Designing a minibinder against a VOC domain protein

A lysine sits on a strand of the target, a VOC domain-containing protein from Oceanospirillaceae, offering a binder both a greasy stem and a positively charged tip. The starting design, a helical minibinder of 83 residues, meets it from several directions.

Target sequence: MDSPMSSSHYKPNHVPQLTPCLTVEEPEKSINFYELAFGFETIGNPIVKEGLVIFAEMFCLEARIMIQRQGSFSSISQTPKQIGTQQGIGIYLYIPDIESHFERAQSCGATILSELIDTFWGDQIYTAKDLDGYLWTFAQKISDPNAIDEDIAFTDMWPQEVLIQDE

Starting binder: SERKYIDLDEVFEEASESSEAAGRVFKRLIDDDDMPPAMQRAWRDVYEYYEELSEEGDDDGIDELVRRLAESDDFFAVLDALR

Co-folded model of the target and the binder:
């Protein structure tokens, strides 16, 4: 039968088309951190092999991430913490109450790289690193465009390790 | 911790008991509401390959599939090597 011709079912319903997969050193700790600090929840049950979590999937509202143990699934990926720099990608995530999210992340031990700031493109943001050094930018759209502070320097909007430094 | 897990060591130990047990295990994995959705496709591919082996009566092939899955955490590489 020609079932491949009905490609309209290319993904499960209510699953986003794009899901980042993060390689982490200790998924057990990362799952707890993403739950407590960033407000994620697990989808299903994490997968264990030889007493170690090797895979988990998590969500925050409409967003999803996958988490895999470094060295599992034939992966040779290294973390930003191990390399000492970012790998050219970061996560920009919209959330509905960024002030509460920021306070929660800070109180749960996230490494805060930039406190809450209003950007010129209309978002209030803050930036943080997770346990493996991945960069997260959390954002909430600014409802009153007249409240945007155009005096904020561009370099105050990003953590220093992702900016070109003056020599 | 109170977090539940899917323990692949227990899964593959059960699957190694017989060719019929392997089939029950693989079908359970694809029907498991607690399986992370990102992994469900991999288990469907495993079950499809099991069904091919079972229809041919290839119990040695089923034993090798289960053994390799138990020894590896990369099911995609296992299937690529066997198919």

That lysine is the target's K49. The binder's N-terminal stretch runs beside target P46 to K49, the start of its third helix covers target F55, and a later loop reaches target S72 to S74. All structures and binding effects here are computed, and would take experiments to confirm. Each design makes replacements in the parent, the best binder so far.

What does R3E+D74Q do? In the parent, loop residue R3 forms a salt bridge with target E35, hydrogen-bonds to N32 and leans on P46, while binder D74 touches target F73 and hydrogen-bonds to S74. Predicted affinity falls sharply. E3 finds no lasting partner, Q74 only grazes the target, and neighboring binder D73 loses its hold on target S72 and F73. A glutamate near target E35 is probably repelled, though either replacement could be responsible.

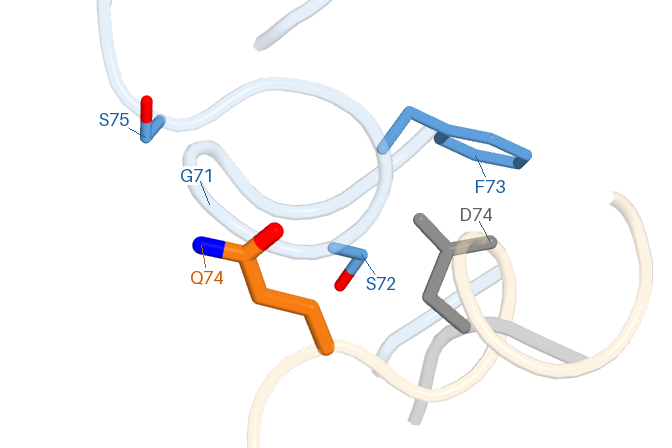
D74Q near target G71, S72, F73 and S75, with the parent overlaid on the new pose; the old side chain is gray, the new one orange and target residues blue. The close-ups each come from a single predicted structure, whose polar contacts are dashed; the discussion ignores those that don't recur across predictions.

How does I6A+S72Y fare? Binder I6 rests against target N45 and I47 and pairs its backbone with P46 and V48; the binder's S72, also in a loop, just brushes target K49. The pair is predicted to diminish binding greatly, and no reliable bound arrangement emerges. Alanine may be too small to support the backbone pairing, or tyrosine may crowd the lysine.

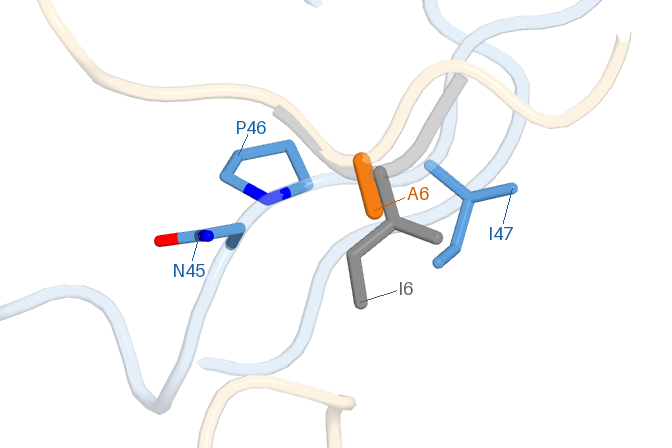
I6A beside target N45, P46 and I47.

What about L8V+P36A? L8, in the binder's first helix, contacts target I47 and K49 and shares a backbone hydrogen bond with V48. Binder P36 lies in a loop against target N45, I47 and F55. The modelled interaction gets much weaker, leaving the binder's placement uncertain. Both replacements take carbon away from around target I47, which plausibly loosens the hydrophobic fit.

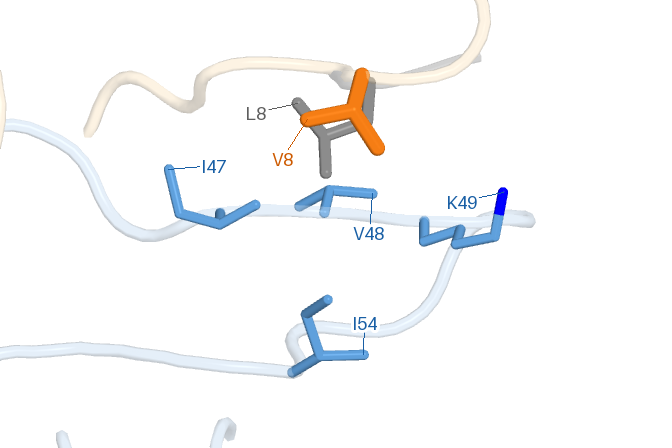
L8V with target I47, V48, K49 and I54.

What happens with L8N+L69F? This again replaces the leucine against target I47 and K49, along with L69, a fourth-helix residue that skims K49. Predicted binding is greatly reduced, with no trustworthy pose to inspect. Polar asparagine and shorter valine may both be poor substitutes for leucine on this greasy surface, but neither is tested alone.

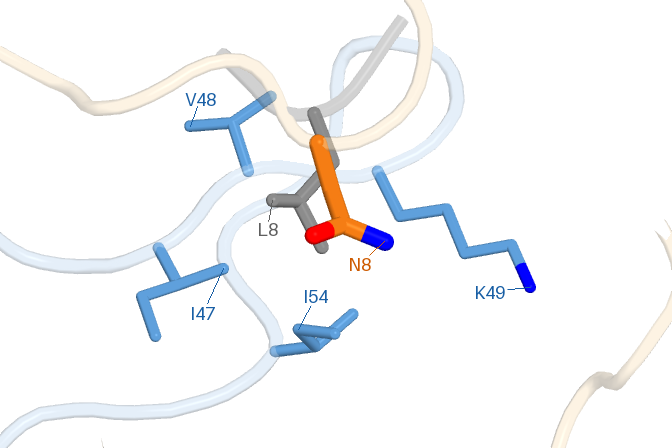
L8N with target I47, V48, K49 and I54.

How does the binder respond to A38L+A70E? A38, in its third helix, sits on target F55 and M66 while its backbone hydrogen-bonds to E57. In its fourth helix, the backbone of A70 bonds to target K49. Predicted affinity falls. E70 keeps its bond, whereas L38 still touches F55 and M66 but loses the bond to E57, perhaps because its bulk pushes the helix away.

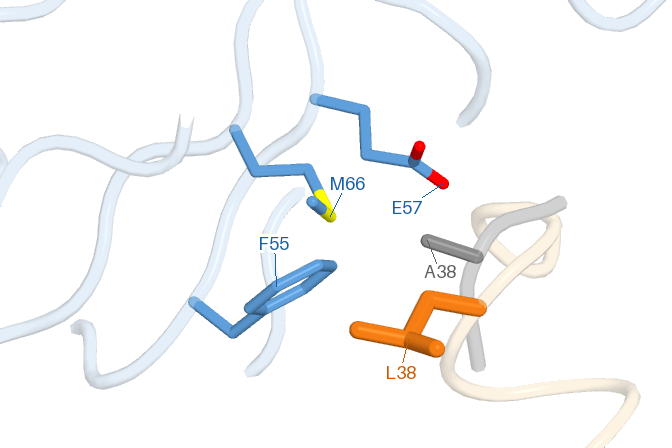
A38L among target F55, E57 and M66.

What comes of Y5F+L8V+L69F+D74L? Binder loop residue Y5 lies across target P46, V48 and V53. L8 meets target I47 and K49, L69 brushes that lysine, and D74 hydrogen-bonds to target S74. The combination is predicted to be strongly deleterious, and the binder cannot be placed with confidence. Leucine cannot make aspartate's side-chain hydrogen bonds, but the missing tyrosine hydroxyl or the shortened position 8 could matter as much.

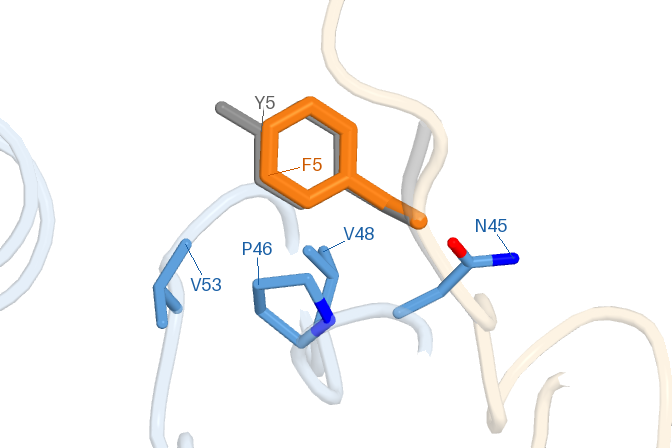
Y5F near target N45, P46, V48 and V53.

What is the effect of A38I+M39L? Both third-helix residues contact target F55, with A38 also reaching M66 and E57. The modelled interaction gets weaker. Yet I38 retains those partners, including the backbone bond to E57, and L39 adds target I47, so the contacts do not explain the loss. Both designs that enlarge position 38 lose ground, which hints at limited room.

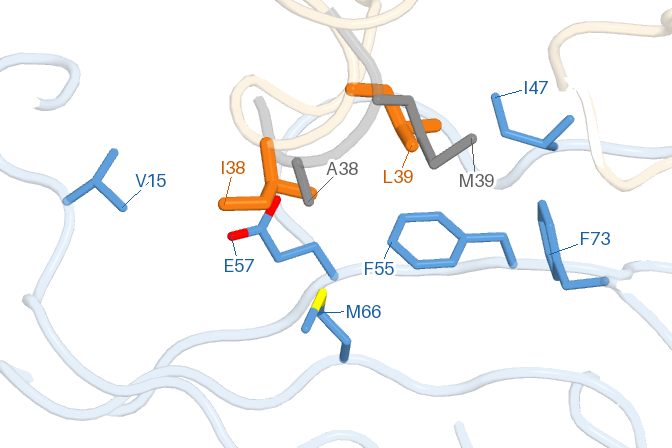
A38I+M39L with target V15, I47, F55, E57, M66 and F73.

Where does R3V+L69Q lead? Binder R3 engages target N32, E35 and P46, while L69 has only glancing contact with target K49. Predicted affinity falls steeply, and no dependable pose is found. Valine, like glutamate earlier, cannot form a salt bridge with E35. That suggests the arginine matters, although both designs carry a second replacement.

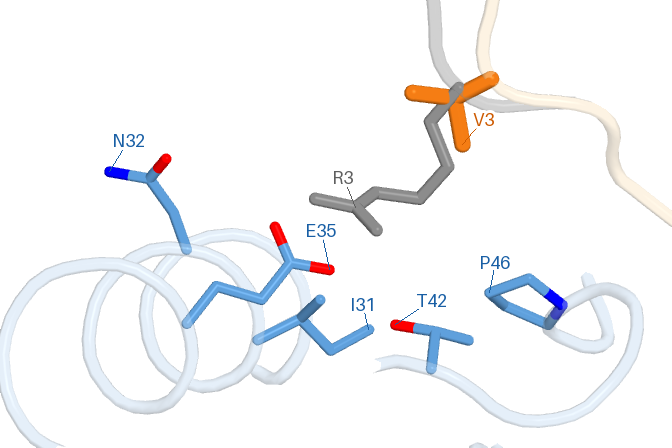
R3V near target I31, N32, E35, T42 and P46.

What does Q40K+F76Y do? Q40 is in the binder's third helix and F76 in its fifth, and neither has a regular partner on the target. Predicted binding is improved, and this design becomes the parent. K40 and Y76 make no lasting contact either, so the interface offers no direct explanation.

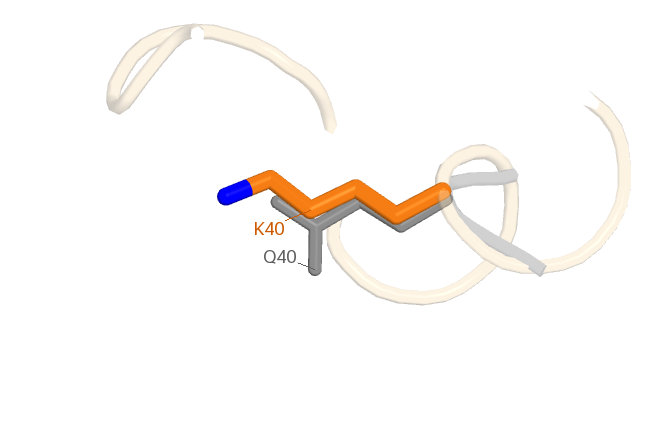
Q40K, with no target residue near enough to draw.

How does S16A+V25T+L29A+S72N compare with this new parent? S16 in the binder's first helix and V25 and L29 in its second have no steady contact with the target; binder S72 grazes target K49. Predicted affinity rises, and all four are carried forward. None of the new residues holds the target itself, but binder M39 now reaches target I47 and binder D73 settles against target I54 and F73, while L8 slips off target K49. A small adjustment in how the binder sits may account for the gain.

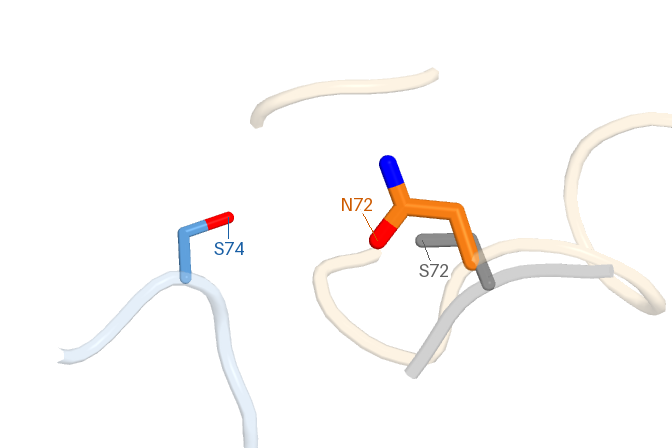
The binder's S72N near target S74.

What about S18G+W43F? Neither S18, in a binder loop, nor W43, in the third helix, touches the target consistently. The pair is predicted to boost binding and joins the parent. The new residues also stay off the interface, but binder D9 gains a salt bridge with target K49. A more flexible turn or a smaller aromatic ring might let the helices settle differently.

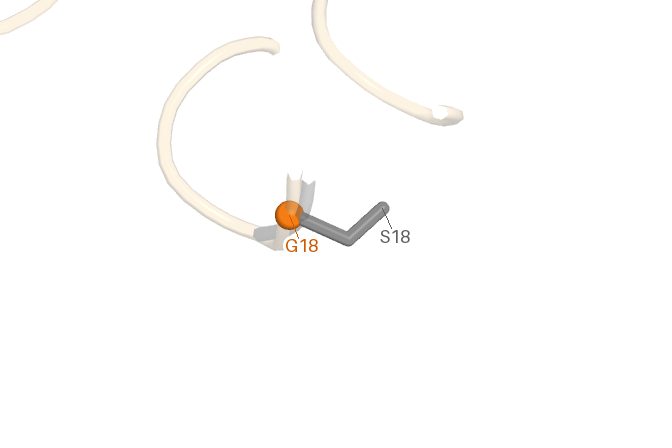
S18G, with no target residue within drawing distance.

What happens with Y5K+D9Y+P36K+D73S? Y5 covers target P46, V48 and V53, and D9 pairs with target K49 and the backbone of E50. P36 meets target N45, I47 and F55, while D73 nestles among target K49, I54, S72 and F73. Predicted binding is drastically reduced, with no convincing pose. Putting lysines on largely hydrophobic patches while removing a salt bridge probably disrupts several footholds at once.

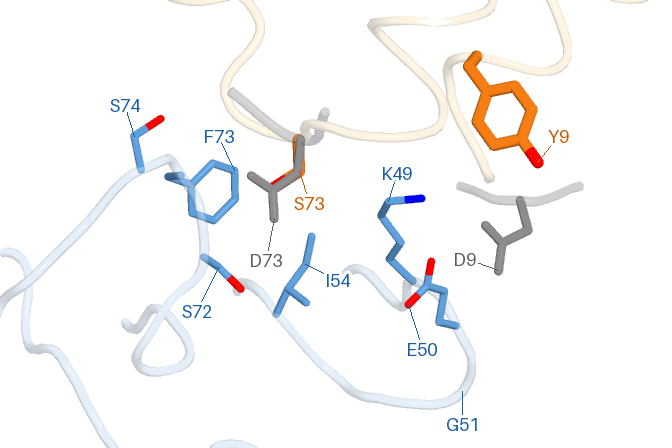
D73S and D9Y, overlaid on the parent's pose, with target K49, E50, G51, I54, S72, F73 and S74.

How does D60E+R68E fare? Both positions lie in the binder's fourth helix, without persistent target contacts. The change is predicted to be about neutral, so the parent stays. Neither glutamate engages the target, which may be why even a charge reversal is tolerated.

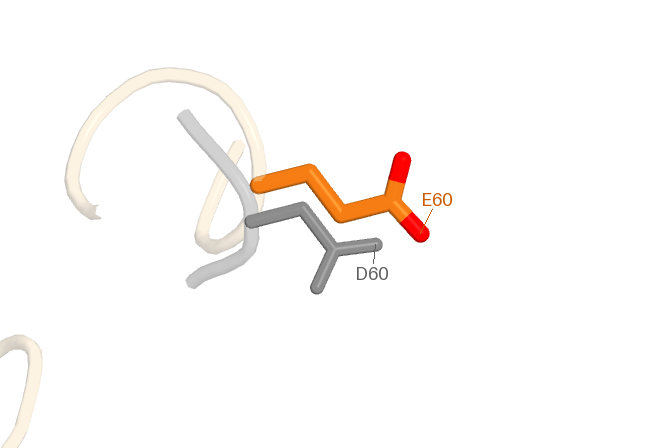
D60E, with no target residue close enough to show.

What comes of E2A+K4E+E10D+F12Y? K4, in the binder's opening loop, lightly touches target N45 and P46; binder E2 and the first helix's E10 and F12 have no stable target partners. The modelled interaction gets weaker. E4 still only brushes the target, but the binder shifts. Its D33 pairs with target K49 in place of D9, and hydrogen bonds from R3 to target N32 and from D34 to target N45 disappear. New contacts with target F73 and C21 apparently fail to compensate, and no single replacement can be blamed.

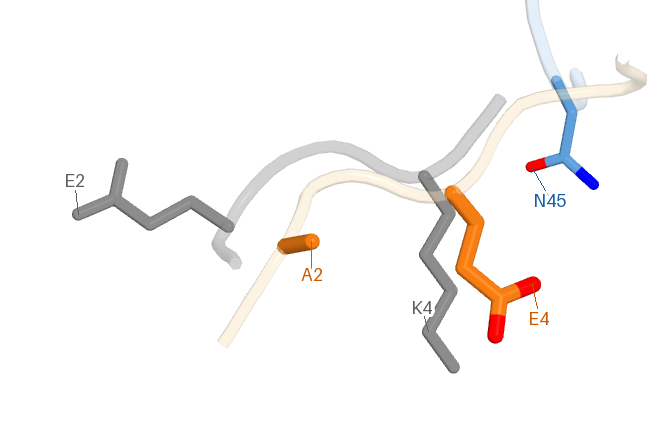
K4E and E2A near target N45.

What does D9E+D33E do? D9, in the binder's first helix, holds target K49 and the backbone of E50, while loop residue D33 skims target G44. Predicted affinity falls. E9 keeps the hydrogen bond and still touches K49, but loses the salt bridge and brings its charge near the acidic E50. Binder E71 gains a backbone bond to K49. Glutamate's extra length likely misplaces the charge.

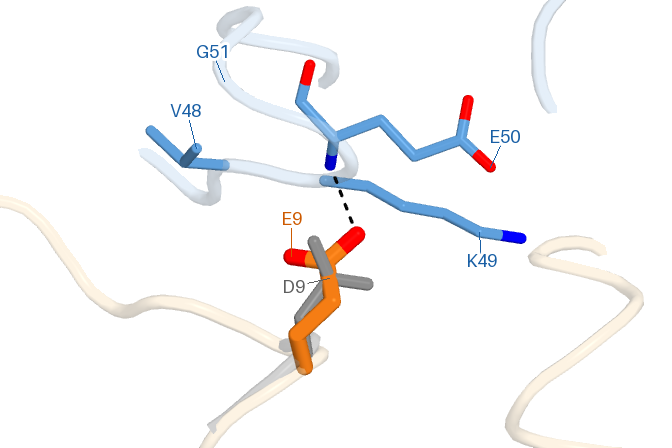
D9E with target V48, K49, E50 and G51.

The best design overall is S16A+S18G+V25T+L29A+Q40K+W43F+S72N+F76Y, with a confidently modelled interface and predicted binding greatly improved over the start.

Final binder: SERKYIDLDEVFEEAAEGSEAAGRTFKRAIDDDDMPPAMKRAFRDVYEYYEELSEEGDDDGIDELVRRLAENDDFYAVLDALR

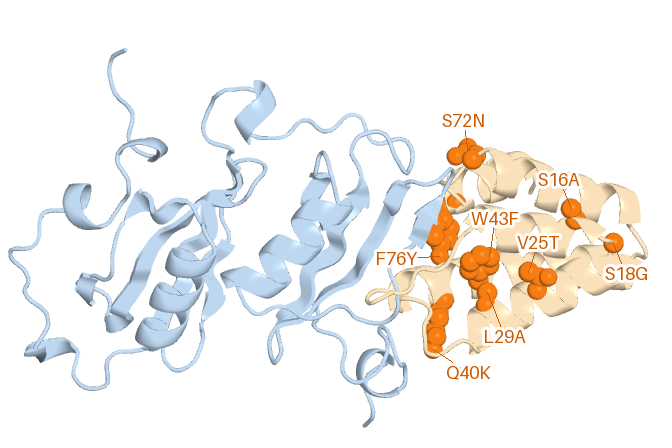
The final complex, with the target pale blue, the binder pale orange and side chains that differ from the start as orange spheres.

The predictions favor a binder that pairs its backbone with target P46 and V48 and covers the surrounding hydrophobic surface, using an aromatic Y5 and aliphatic I6 and L8. Over target F55, they favor the compact P36 and A38 beside a flexible, nonpolar M39. Polar residues complete the interface: a long, positive R3 for target E35 and N32, a short, acidic D9 for target K49, and hydrogen-bonding D73 and D74 for the target loop at F73 and S74.

Because replacements come in groups, these preferences are inferences. They argue against shrinking the side chains around target I47, putting charges on the hydrophobic patches, enlarging binder position 38, or bringing acids close to target E35 and E50. Every predicted gain comes from keeping the main contact residues and changing positions that touch the target little or not at all.